A histidine at the start of a helix marks this site on a bacterial NifB/NifX family molybdenum-iron cluster-binding protein. Around it lie a loop bearing an arginine and a surface rich in glycine and alanine, where small side chains leave the backbone within reach.

The target sequence is: MTIASTFDKETGDVFQHFGRTETFRIYTVEDGKITDKHDVSAAETGGHAALAPFLKEHGVSALIAGGIGGGARAALSSYGIALYPGVSGNADKAAEALANGTLIYDENATCHHHDGEHSCHHHGEGDGCHHSC

The starting design is a helical minibinder of 83 residues: SPEKKVIAKFKEIEKIDLKKLSKEERKELLEQAIEFMENQGFGPERLAYYPELVPAMIELFIYFEKNLSPEDEEVRDIIYDQL

Computed backbone of the complex, before any changes:
């Protein structure tokens, strides 16, 4: 299985803006473990609008991201790429957590209303506590 | 259908030589394209349900991105914020 993360080369963290991402880190997962990793420059994609198609063409099945716009979400969904948004911190650790099923992420960024406190308390299911509103 | 109307609108825009426009005209044209899509019912949350629109939107954004000058920062911001 191949997963990708947006990647900040300066910090090693998940980069927080998909549409402005300059680097992806690509991971190979076997038996719930990361067995390989390498970086790909966004310059190889031909531009930021081509980032999601690039991931599709390179066989990525899951993407770890921080913030991501509605257009990219739609593209990843139509490509069958599973999205794990709202992730911060070290990208390699996030990829390991995804590989073993323990990654904490915010699947639902939209609450259609508020602006920062997207009503998290009424979700009911989110023991993860980070799921936003 | 609304999807086909949006796709046709985007294809019409891709026939325009963007380099002959001012940066303000390029920005307005992109804003109009996005607004048209949203007015047909395809806001950010609904795009995921309409996979024929997604390739058309990405192709439009690639078309703009290839034809912008360094001074088109606002146009780039509009594109990147959609992504």

All structures here are predicted, and the effect of each mutant is inferred from the modelled interface, not measured. Each mutant is compared with its parent, the best design up to that point.

Put simply, A8S with I62A is predicted to make this binder stick more tightly. Binder position 8, in helix 1, has no steady target contact before or after. In helix 4, I62 rests against target A49 and A50, whereas alanine only grazes A49. The binder also loses the hydrogen bond from Y80 to target H48 and the packing of L83 against target A49. Lost contacts hardly explain a gain, though a small residue may let helix 4 settle more comfortably. Both mutations pass into the parent.

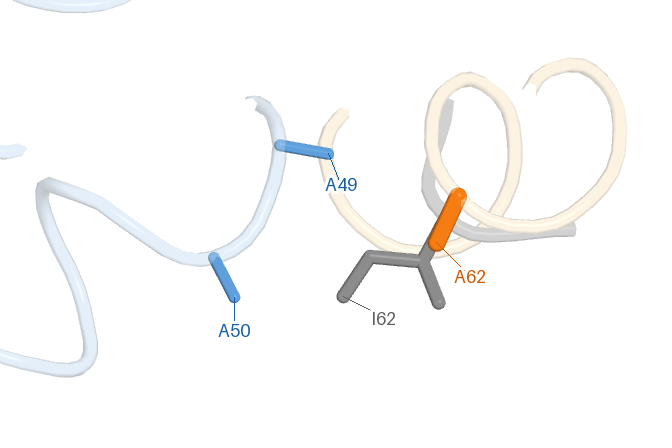
I62A beside target A49 and A50, with the old side chain gray, the new one orange and target residues blue. Only one of the repeated predictions is pictured each time, with dashes for its possible hydrogen bonds; some don't hold up in repeat predictions, and the text doesn't count them.

Introduce M57R and E65Q and what you get is a steep decline in predicted binding. Both sit in helix 4. In the parent, M57 covers target G71, while E65 lies against target G47 and H48 and hydrogen-bonds to the backbone of H48 and A49. A carboxylate suits the exposed amides at the start of a helix, and glutamine gives up that charge, while arginine brings a charge to a flat packing surface. Either could hurt, but the mutant has no reliable pose to inspect. The parent stays.

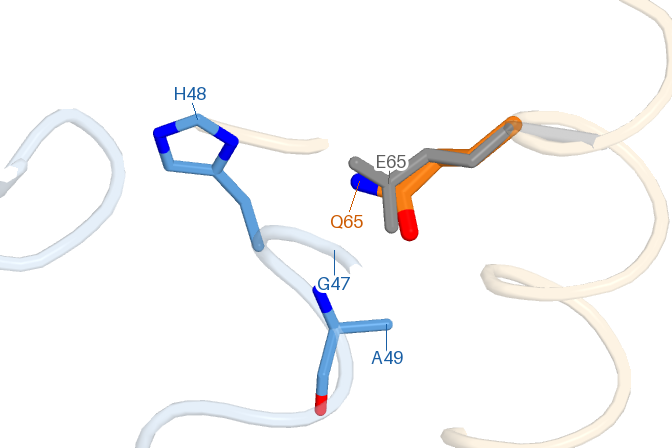
E65Q laid onto the parent's pose, with target G47, H48 and A49.

A62V and E65Q in the binder greatly weaken modelled binding. Again the binder cannot be placed with confidence. Losing the charge that faces the backbone of target H48 and A49 is the common suspect, although valine also adds bulk beside A49. Neither mutation is kept.

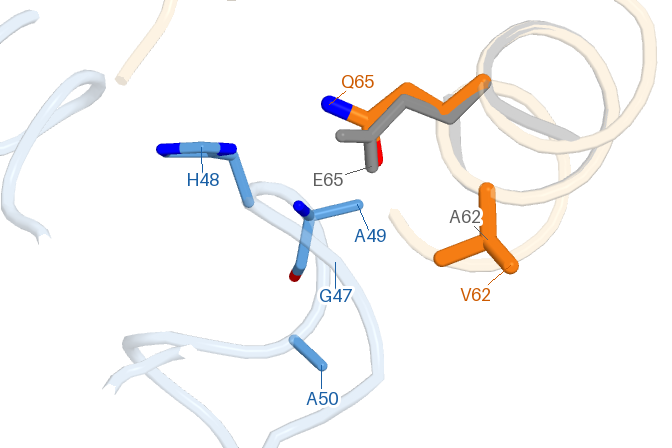
E65Q and A62V laid onto the parent's pose, with target G47, H48, A49 and A50.

Under K9F and A62I, predicted binding is far worse. Isoleucine recovers its packing against target A49 and A50, and the binder's Y80 hydrogen bond and L83 contact with A49 return. Restoring them is evidently not enough to help. This fits a preference for alanine at 62, but K9F, which makes no steady target contact, swaps a charge for an aromatic ring in helix 1 and may carry its own cost.

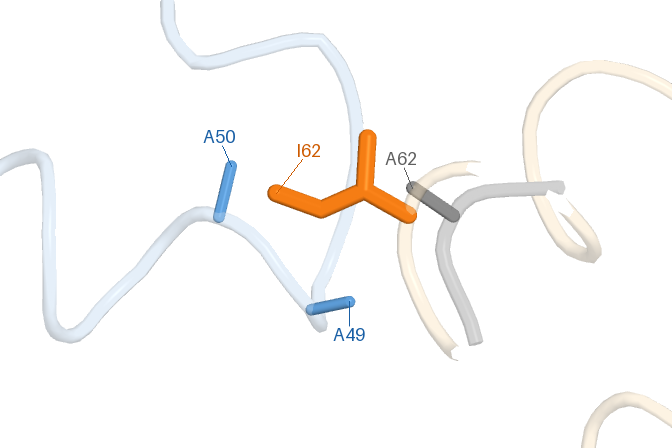
A62I beside target A49 and A50.

The pair E45W and A62V is expected to make the binder stick much less tightly. Position 45, in helix 3, finds no lasting partner as either residue. Valine reaches target A49 and A50, and the pose shifts: binder V54, I58 and F61 gain contacts with target S78, A75 and A49, respectively, while binder L47 and A48 leave target A74 and M57 leaves target G71. That looks like a poor trade, and the parent stands.

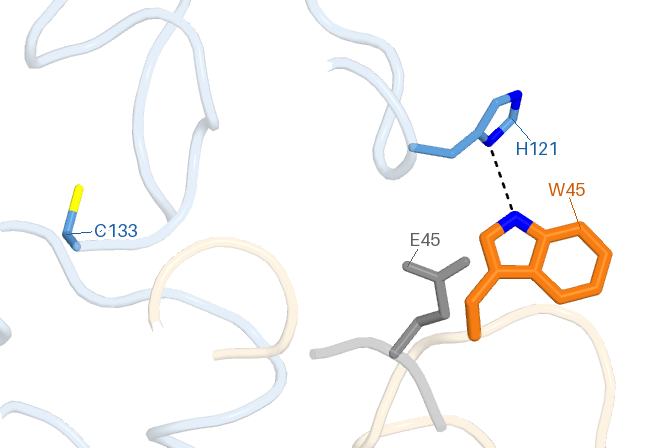
E45W with target H121 and C133.

Introduce P2K and E59N and you get an improvement in computed binding. Neither position, in helix 1 and helix 4 respectively, touches the target consistently before or after, so the contacts offer no explanation. An effect on the binder's own fold or charge is possible. Both are carried forward.

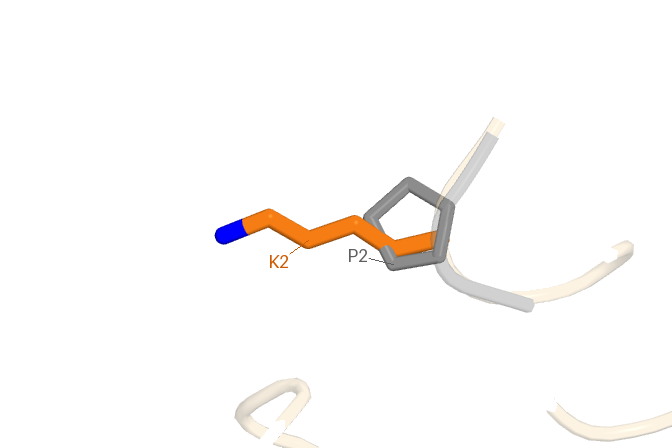
P2K, with no target residue close enough to be drawn.

V54M together with D81M sharply weakens predicted binding. The parent's V54, in helix 4, fits against target A74 and A75, and its D81, in helix 5, forms a salt bridge with target R20. Methionine cannot replace that charge pair, and may be too long for the shallow alanine patch. With no trustworthy pose for the mutant, both remain inferences.

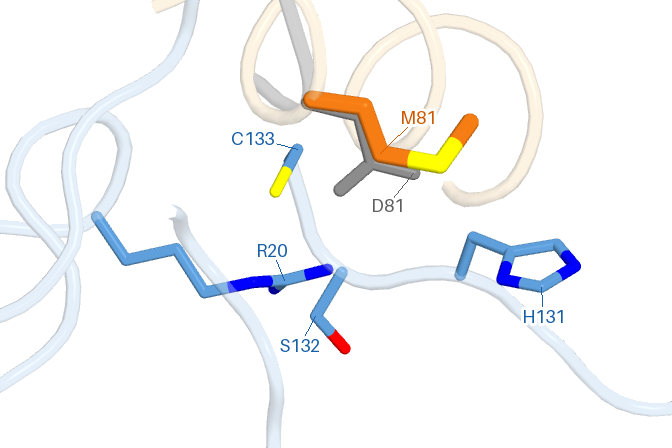
D81M with target R20, H131, S132 and C133.

Under P44I and I58Y, modelled binding is much worse. Position 44, in helix 3, still meets target G70. In helix 4, I58 touches target P53, and tyrosine spreads over A49, A52 and A75 as well. Meanwhile binder L47 loses target A74, and the terminal L83 loses target H48 and A72. The ring may act as a wedge, gaining contacts at the expense of others.

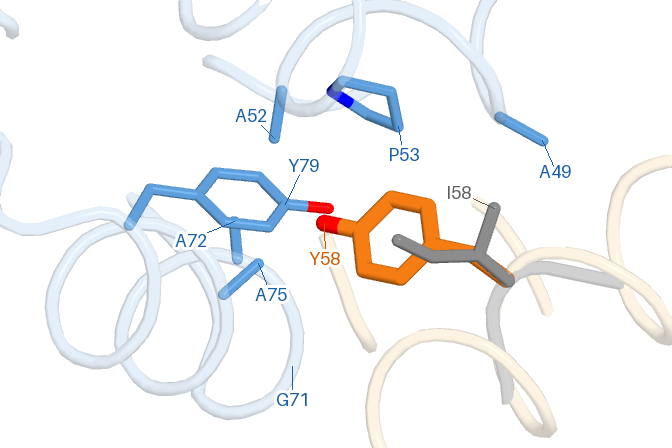
I58Y among target residues including A49, A52, P53 and A75.

Put simply, L47E with A62N is predicted to loosen the binder's hold greatly. Asparagine only brushes target A49, as alanine does. L47, however, lies against target A74, whose methyl group offers a carboxylate nothing, and glutamate makes no steady contact. The pose moves, with binder P44 coming off target G70 and A48 off target A74. Release of helix 3 is a plausible cause, though A62N may contribute.

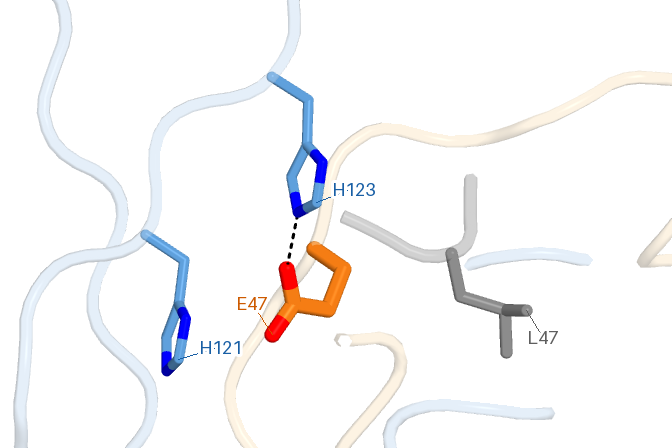
L47E, with the parent laid onto the new pose, and target H121 and H123.

Introduce P44H and D81Q and predicted binding declines. Histidine keeps the contact with target G70 and extends it to G71. Glutamine gives up the salt bridge to target R20 and merely skims G69 and H112. As with D81M, the missing negative charge is a likely cost, and the parent is retained.

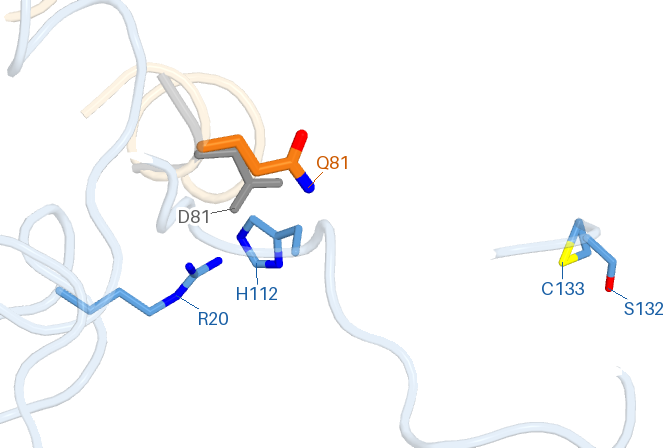
D81Q with target R20, H112, S132 and C133.

D77Q and Q82F, both in helix 5, weaken computed binding. The salt bridge from D77 to target R20 becomes a hydrogen bond from a neutral amide. Q82 bonds backbone to backbone with target G71 and A72; phenylalanine keeps the G71 bond and leans on that glycine, but loses the bond to A72. Binder V54 gains target S78 while L47 loses target A74. The added packing apparently fails to repay the weaker polar anchoring.

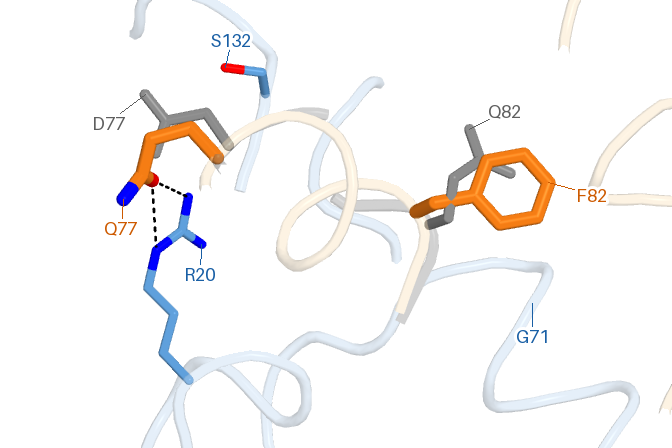
Q82F and D77Q with target R20, G71 and S132.

Under L47R and E65D, expected binding is far worse, and no dependable pose emerges. Aspartate keeps the charge of E65 but is a methylene shorter, so it may fall short of the backbone of target H48 and A49. Arginine, like glutamate earlier, puts a charge where leucine meets target A74. The two effects cannot be separated.

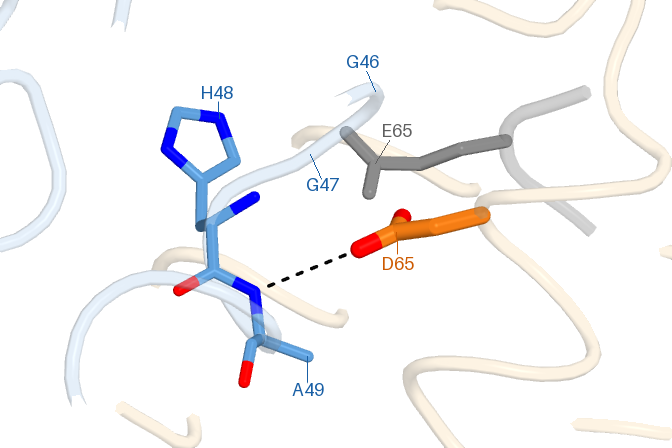
E65D with target G46, G47, H48 and A49.

M57Q with A62F is predicted to make the binder stick less tightly. Glutamine scarcely reaches target G71, which methionine covers. Phenylalanine lies across target G46, G47, A49 and A50, but binder E65 stops packing against target H48, so the ring may disturb its neighbour. The loss is milder than in the mutants carrying valine or asparagine at 62, so size alone does not order these results.

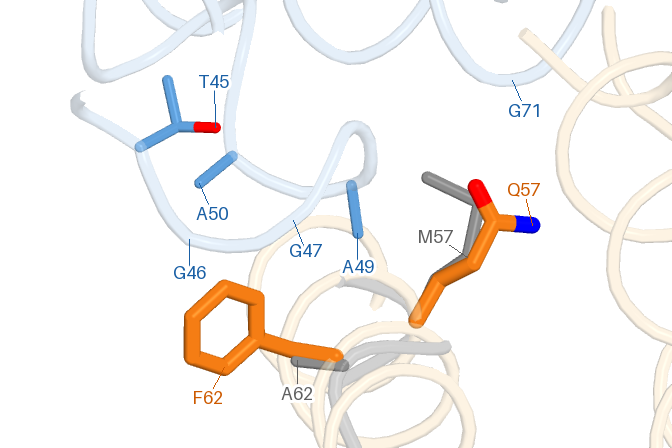
A62F and M57Q with target residues including G46, G47, A49, A50 and G71.

Introduce A48S and L83H and the result is a large drop in modelled binding. In the parent, binder A48 touches target A74, and L83 nestles against target H48 and A72 while its backbone hydrogen-bonds to that of target G19 and G69. Both mutations make a nonpolar contact more polar, which may be the trouble, but the mutant's placement is too uncertain to say.

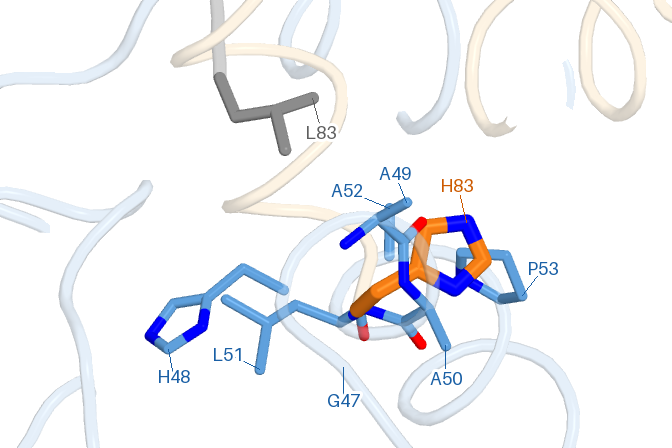
L83H laid onto the parent's pose, with target residues G47 through P53.

I58L and L83M in the binder strongly weaken predicted binding, conservative as they are. Leucine at 58 still meets target P53. Methionine keeps the backbone bonds to target G19 and G69 and the contact with A72, but exchanges H48 for A49. Such small differences do not readily explain so large a loss; exact shape may matter at either position.

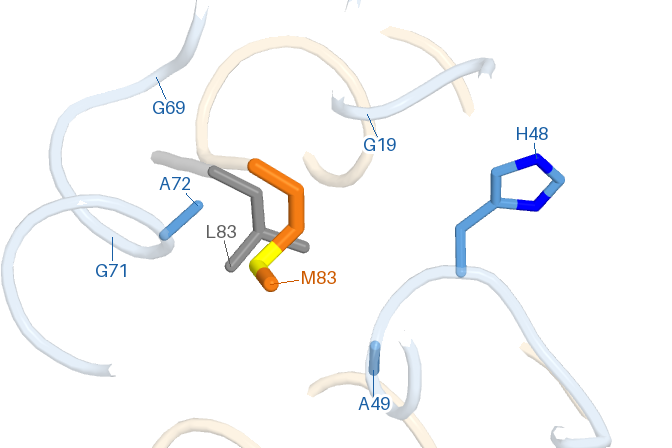
L83M with target G19, H48, A49, G69, G71 and A72.

Under R26K and P55E, predicted binding is better. Neither position, in helix 2 and helix 4 respectively, has a steady target contact before or after, and binder V54 slips off target A74 while keeping A75. The contacts do not account for the gain, although replacing a proline could steady helix 4. Both mutations are kept.

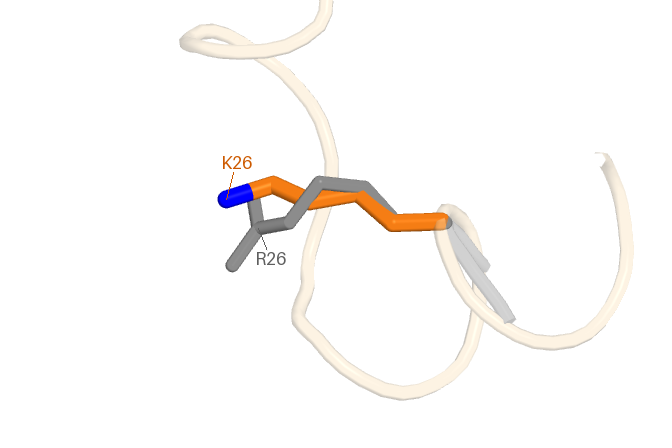
R26K, with no target residue close enough to be drawn.

That mutant is the best design overall, with a confidently modelled interface and far better predicted binding than the start. It carries P2K, A8S, R26K, P55E, E59N and I62A.

Its sequence is: SKEKKVISKFKEIEKIDLKKLSKEEKKELLEQAIEFMENQGFGPERLAYYPELVEAMINLFAYFEKNLSPEDEEVRDIIYDQL

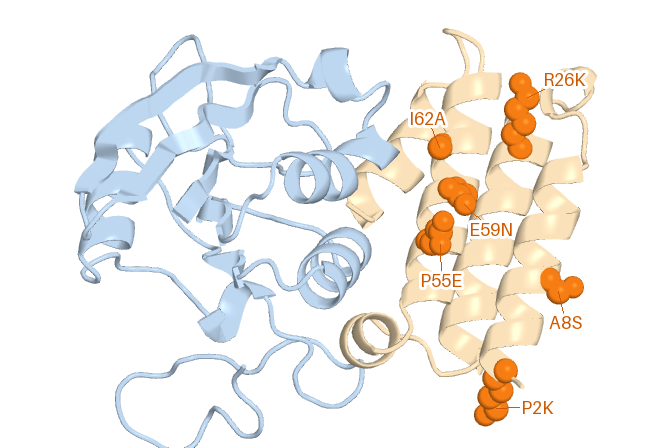
The final complex, with the target pale blue, the binder pale orange and side chains that differ from the start as orange spheres.

Because the mutations come in pairs, preferences at single positions remain inferences. The predictions favor a binder with glutamate at 65, reaching the backbone of target H48 and A49, and aspartates at 77 and 81 facing target R20. They favor a tail whose backbone, at Q82 and L83, pairs with target G19, G69, G71 and A72, with leucine as the last side chain.

Around these anchors they favor nonpolar packing: binder P44 and M57 over target G70 and G71, binder L47, A48 and V54 on the patch at target A74 and A75, and binder I58 against target P53. Position 62 does best as alanine, and the other retained mutations lie off the interface. The things to avoid, by these predictions, are neutralizing or shortening the acidic anchors, putting polar groups on the nonpolar contacts, and adding bulk at 58 or 62 merely to touch more of the target.